The binder covered a largely hydrophobic, mostly helical surface of a DUF393 domain-containing protein from Rothia terrae. All structures and outcomes reported here were predicted by computation, and none was measured.

Target: MKPAFTGALLYDPDCGFCQKCASFAQRHFDLIAEIAPAYPDDLVAYRIDRGRFARAIPYVTEERQLAYGALAIGLALKTSHRRLIRGLGAVLISTPVRPIAERVYDWVSRNRYRMPGASDSCAL

Starting design, a 64-residue minibinder: PPPPPQMYAFYQVILVVLELRGGADEFARAVLDAADDDDEDDRRFFRSMVRDSKQRLRLILAAQ

Computed backbone of the complex, before any changes:
Amino acid sequence: MKPAFTGALLYDPDCGFCQKCASFAQRHFDLIAEIAPAYPDDLVAYRIDRGRFARAIPYVTEERQLAYGALAIGLALKTSHRRLIRGLGAVLISTPVRPIAERVYDWVSRNRYRMPGASDSCAL
Amino acid sequence: PPPPPQMYAFYQVILVVLELRGGADEFARAVLDAADDDDEDDRRFFRSMVRDSKQRLRLILAAQ
Repeated sequence: MKPAFTGALLYDPDCGFCQKCASFAQRHFDLIAEIAPAYPDDLVAYRIDRGRFARAIPYVTEERQLAYGALAIGLALKTSHRRLIRGLGAVLISTPVRPIAERVYDWVSRNRYRMPGASDSCAL
Repeated sequence: PPPPPQMYAFYQVILVVLELRGGADEFARAVLDAADDDDEDDRRFFRSMVRDSKQRLRLILAAQ
């Protein structure tokens, strides 16, 4: 018997940094949605463009629809059993915050080479 | 150029938004408390992420 699909936030399995962050989130955020690696065959199956996957994190909803970036993050957080985490997701996708969150995501994505931090551990 | 770590952006977006709206210190404390239960490498790792979010916020605002 297969479990029902509950949605999935997907990351690059070749990135040890991403694996560490995903493992931590799965242990502590209590999400109904999965945080799972997406191998190349999975990207094809979910109809995820490889280029967009490289620039922004995708979330596949339980209805198999795609969201990217800050929207993806907010939607995944809204599946949490924890009220505070659900509230955080709602804030991220709220009308006044979402454009700011998307700009922050885009800026972080473009400027990771110029910032100190753990980016050295990512093999992407 | 290589793409950014997707889960790094996940945590950084959350932290920066909370710096603007309030609640960032509470979220950061909860992450660090959970990381203490794991090991020292996790604690060092996630402490660095919190510090980086404040730096990134300053850079984003300067670019406005």

The binder's first helix lay along this surface, while its second and third helices reached the flanks near target Phe24 and Trp107. Each variant was made from, and compared with, the working design, meaning the best found up to that point.

With p.Phe10Tyr, predicted binding decreased. Binder Phe10, in the first helix, had nestled among target Leu9, Phe29, Ile73 and Leu77, but the variant could not be placed reliably on the target. The added hydroxyl probably lacked a partner in this nonpolar pocket.

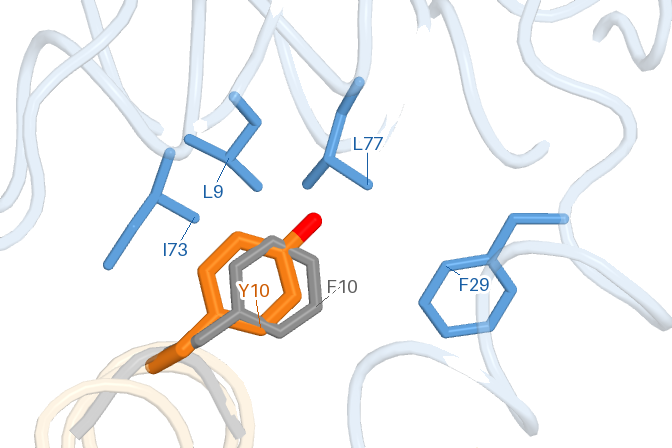
Binder p.Phe10Tyr (old side chain gray, new orange) with target Leu9, Phe29, Ile73 and Leu77 (blue). In every panel, a dashed line is a polar contact in that particular model; only those that persist from model to model count as bonds in the text.

For p.Met49Phe, the predicted result was parity with the working design. In the third helix, methionine had only grazed target Phe17, and phenylalanine made no lasting contact, so the larger ring apparently added little.

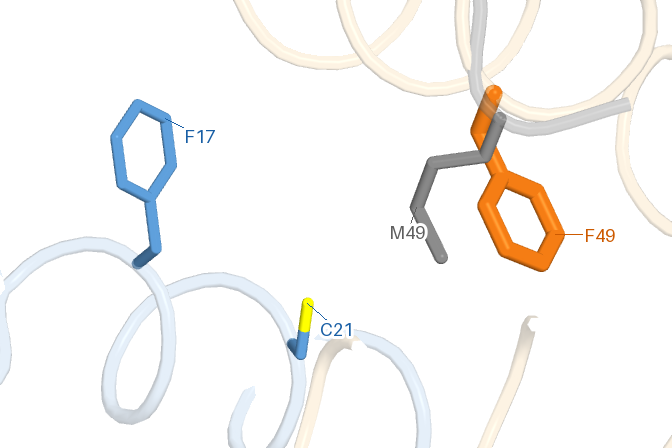
Binder p.Met49Phe with target Phe17 and Cys21.

The p.Gln12Phe + p.Ile14Gln variant was predicted to bind far more weakly. Binder Gln12 had touched target Val108, and Ile14 had rested against target Ile73, Leu77 and Leu88; afterwards no dependable binding arrangement emerged. Burying a polar amide among these aliphatic residues was a plausible cause, although neither mutation was tested alone.

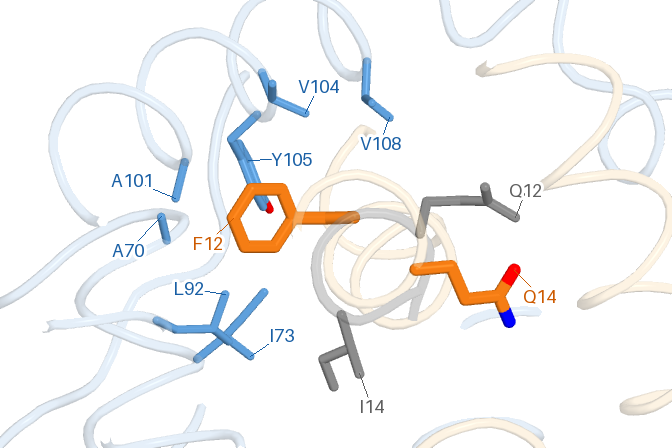
Binder p.Gln12Phe + p.Ile14Gln with target residues including Ile73, Leu92 and Val108.

The p.Arg56Thr variant was modelled as binding more tightly and became the working design. In the third helix, arginine had spanned target Trp107, Val108 and Met115, whereas threonine kept only Met115. Binder Tyr8 shifted from Val108 to Met115, and binder Asp52 reached target Pro116. Removing a long, positive side chain near target Arg112 may have eased crowding or repulsion.

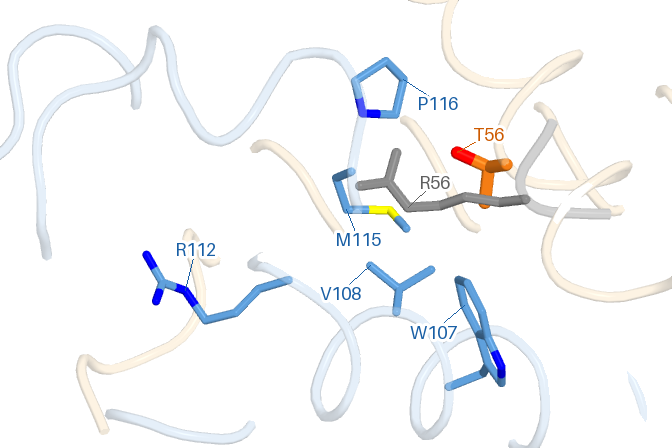
Binder p.Arg56Thr with target Trp107, Val108, Arg112, Met115 and Pro116.

The p.Leu59Met mutation was neutral for predicted binding and was not kept. Near the end of the third helix, methionine preserved leucine's contact with target Trp107 and also reached Arg114, without evident benefit.

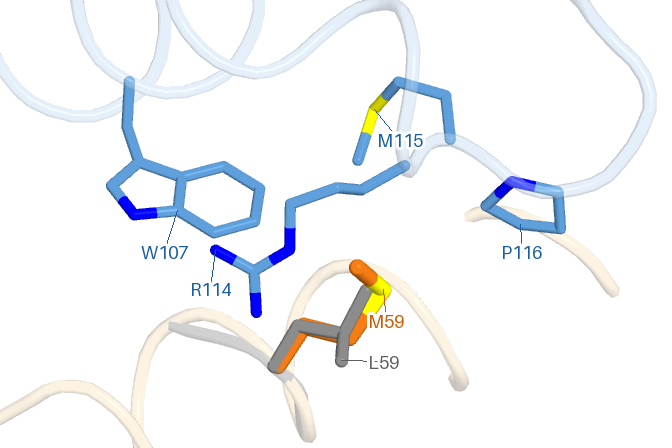
Binder p.Leu59Met with target Trp107, Arg114, Met115 and Pro116.

For p.Pro4Ala + p.Phe46Glu, computed binding fell. In the binder's N-terminal loop, Pro4 had touched target Ala54 and Arg112, and alanine touched Ser109 and Arg112. In the third helix, Phe46 had met target Phe24 and Phe29, while glutamate held no stable contact. Lost aromatic packing or a more flexible loop could each have contributed.

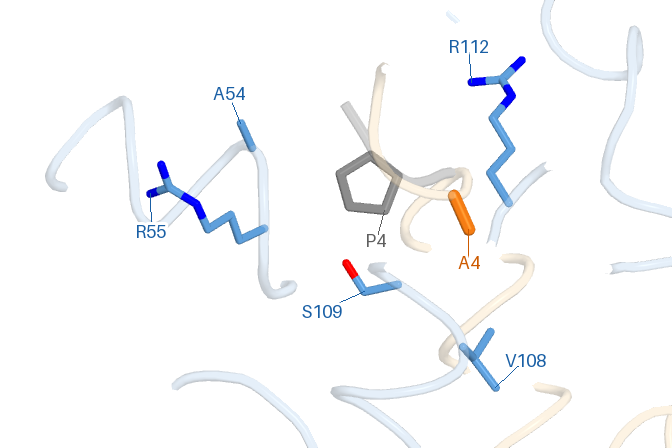
Binder p.Pro4Ala with target Ala54, Arg55, Val108, Ser109 and Arg112.

With p.Val13Ile, the prediction was a loss relative to the working design. Valine, in the middle of the first helix, sat against target Ile73, Val104 and Tyr105. Isoleucine retained these and added Val108, suggesting that its extra carbon crowded an already filled space.

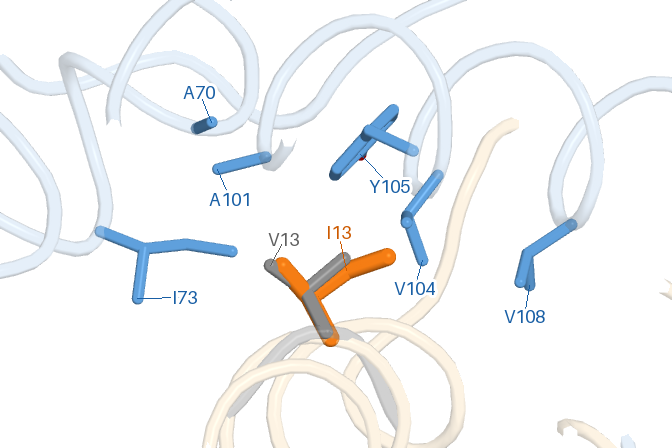
Binder p.Val13Ile with target residues including Ile73, Val104, Tyr105 and Val108.

The p.Gln6Ala variant was equivalent to the working design in predicted binding. At the start of the first helix, glutamine had hydrogen-bonded to the backbone of target Asp12 and Phe53 and leaned on Phe53 and Ile57. Alanine retained only Ile57, so those bonds apparently offered little net benefit, perhaps because water could replace them.

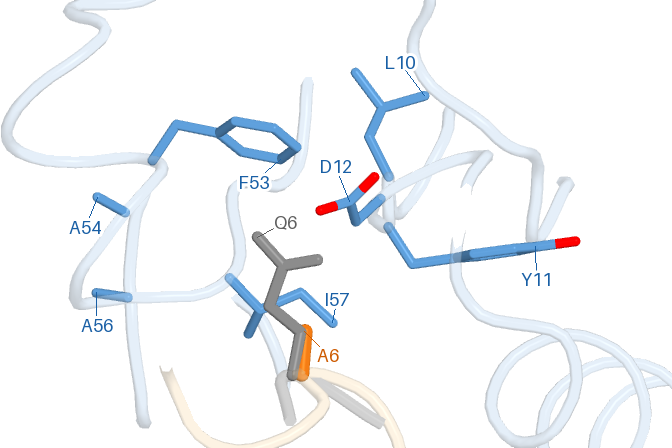
Binder p.Gln6Ala with target residues including Asp12, Phe53 and Ile57.

The p.Val13Trp + p.Thr56Met variant was expected to bind less tightly. Tryptophan kept valine's partners, added target Ala70, Leu92 and Ala101, and hydrogen-bonded to the Ala101 backbone. Methionine added target Val108 to threonine's Met115 contact. However, binder Phe10 lost target Leu77, and binder Ile14 lost Leu88. The bulky ring may have displaced the first helix, though its effect was not separated from that of methionine.

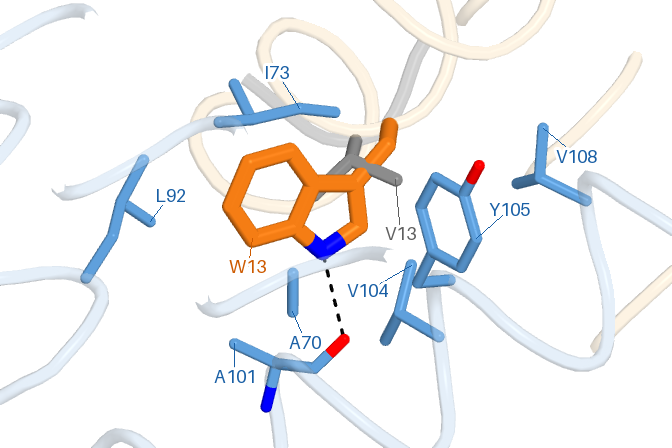
Binder p.Val13Trp with target residues including Ala70, Ile73, Leu92 and Ala101.

The p.Gln12Met mutation proved neutral in the prediction. Glutamine in the first helix now only brushed target Val108, and methionine rested on it more fully, but this small nonpolar contact apparently mattered little.

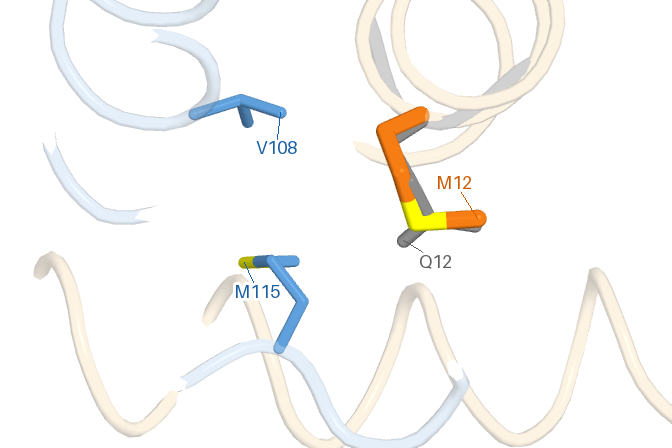
Binder p.Gln12Met with target Val108 and Met115.

After p.Tyr11Asp, predicted binding was essentially unchanged. The first-helix tyrosine had lain against target Cys21, Phe24 and Phe29 and hydrogen-bonded to the backbone of Cys21 and Ala25. Aspartate merely skimmed Cys21 and Phe29. The contacts did not explain why this loss was tolerated.

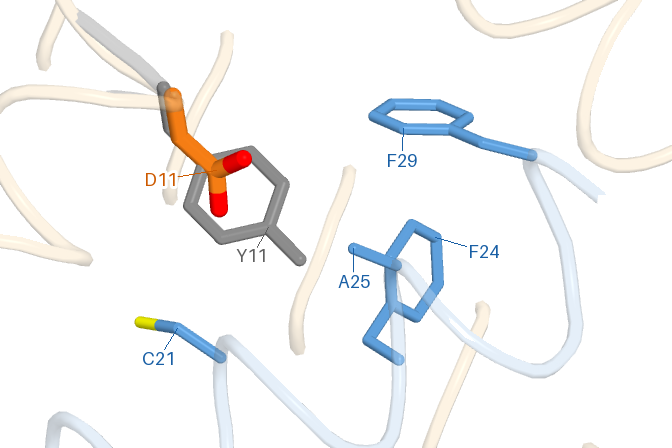
Binder p.Tyr11Asp with target Cys21, Phe24, Ala25 and Phe29.

For p.Ala35Ser + p.Leu59Glu, the computed result was a gain, and both mutations entered the working design. Position 35, in the loop after the second helix, only lightly touched target His28 before and after, and glutamate preserved leucine's contact with target Trp107. Binder Tyr8 and Gln12 gained target Val108, while binder Asp52 and Gln55 lost Pro116. A negative charge may have suited the nearby target arginines, but no new salt bridge appeared and neither mutation was isolated.

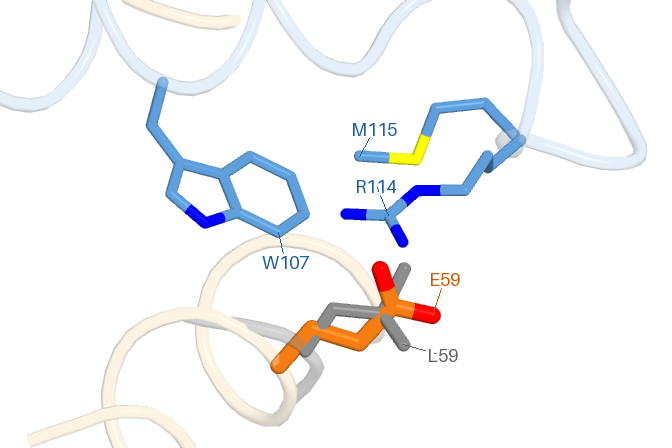
Binder p.Leu59Glu with target Trp107, Arg114 and Met115.

Introduced into this working design, p.Val13Ile was predicted to be weaker. Valine had contacted target Ile73, Ala101, Val104 and Tyr105; isoleucine exchanged Val104 for Leu92. The repeated loss supported the inference that the site had little spare room.

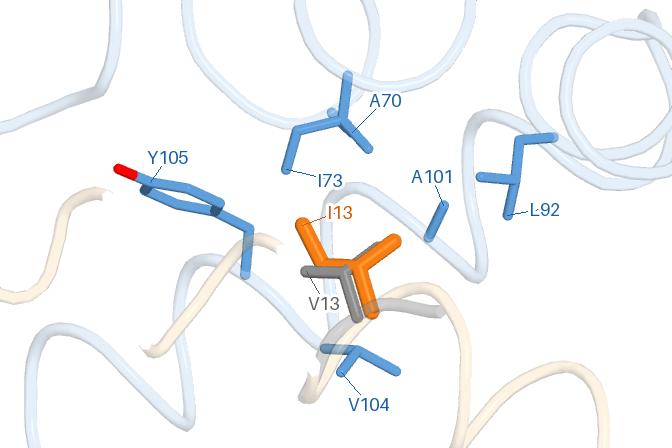
Binder p.Val13Ile with target residues including Ile73, Leu92, Ala101 and Val104.

The p.Arg51Glu variant was modelled as binding about as tightly as the working design. Neither side chain at this third-helix position engaged the target consistently, which probably explained why the charge reversal was tolerated. Binder Glu59 formed a salt bridge with target Arg114, without a net gain.

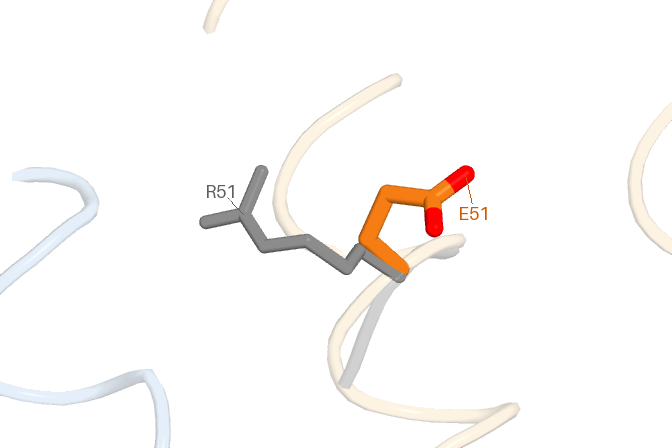
Binder p.Arg51Glu, with no target residue close enough to be drawn.

The p.Tyr8Phe mutation was judged neutral for predicted binding. The first-helix ring stayed against target Phe17, Val108 and Met115 and lost only Ala118, suggesting that the hydroxyl was dispensable.

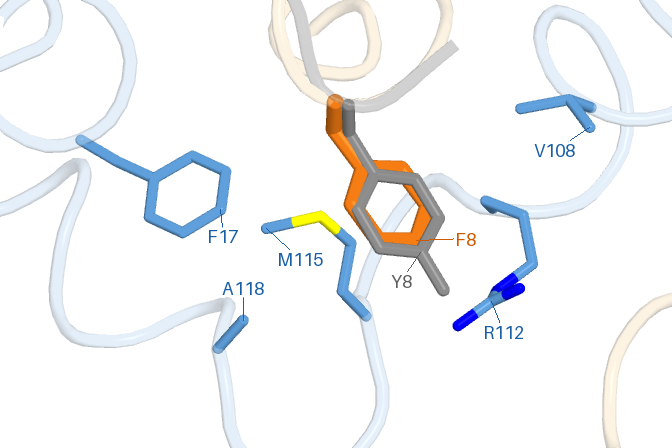
Binder p.Tyr8Phe with target Phe17, Val108, Arg112, Met115 and Ala118.

With p.Val31Ile, computed binding showed no appreciable change. Both side chains at this second-helix position met target Phe24, His28 and Phe29, so the extra carbon was seemingly accommodated without finding a new partner.

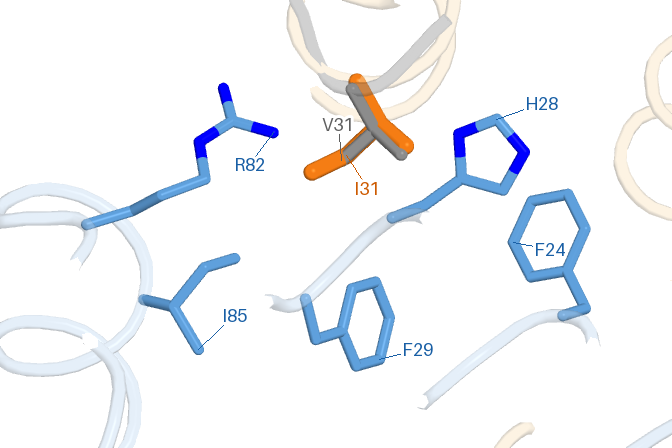
Binder p.Val31Ile with target residues including Phe24, His28 and Phe29.

For p.Gln6His, the predicted result was a gain over the working design, and the mutation was retained. Histidine preserved glutamine's hydrogen bonds to the backbone of target Asp12 and Phe53 and extended its packing from Phe53 to Tyr11, Asp12 and Ile57. Because alanine had matched glutamine earlier, the benefit probably came from a rigid ring filling the site while still satisfying its polar groups.

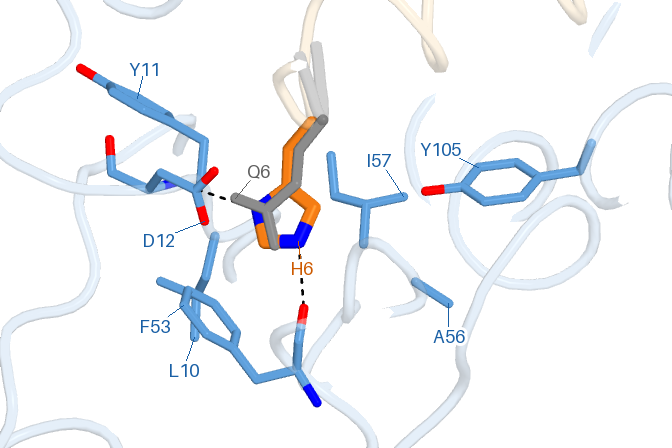
Binder p.Gln6His with target residues including Tyr11, Asp12, Phe53 and Ile57.

The best design overall carried p.Gln6His + p.Ala35Ser + p.Arg56Thr + p.Leu59Glu. It was predicted to bind far better than the starting design, and its interface was modelled with confidence. In this complex, binder Thr56 and Glu59 both lay against target Trp107, and Glu59 formed a salt bridge with target Arg112.

Final design: PPPPPHMYAFYQVILVVLELRGGADEFARAVLDASDDDDEDDRRFFRSMVRDSKQTLREILAAQ

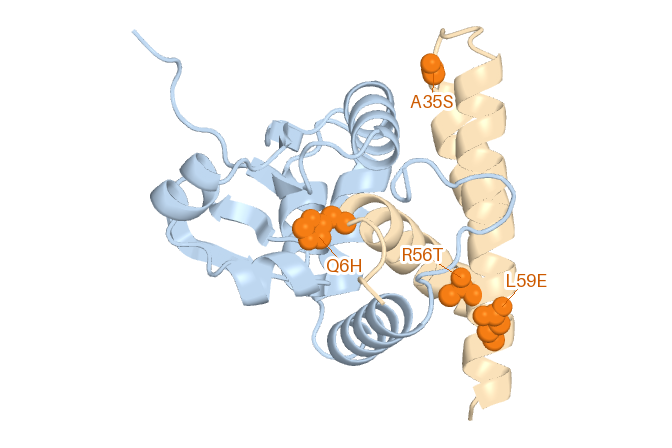
The final complex, with the target pale blue, the binder pale orange and side chains that differ from the start as orange spheres.

Taken together, the predictions favored a closely fitted, nonpolar first helix. The main anchors appeared to be binder Phe10, in the pocket of target Leu9, Phe29, Ile73 and Leu77, and a compact valine at position 13, against target Ile73, Val104 and Tyr105. A hydroxyl on the first and extra bulk at the second were disfavored. Keeping binder Ile14 and Phe46 hydrophobic and retaining Pro4 also seemed prudent, although that evidence came from paired mutations. Binder Met7, seated among target Tyr11, Cys18, Cys21, Ala22 and Ile35, was never varied.

Around this core, the predictions favored histidine at binder position 6, able both to pack and to hydrogen-bond near target Asp12 and Phe53. Beside target Trp107 and Arg112, they favored threonine over arginine at position 56 and, in combination with Ser35, glutamate at 59. Binder positions 8, 11, 12, 31, 49 and 51 tolerated the single substitutions tried. Additional contacts alone did not ensure better predicted binding, particularly where a larger side chain entered a site that seemed already full.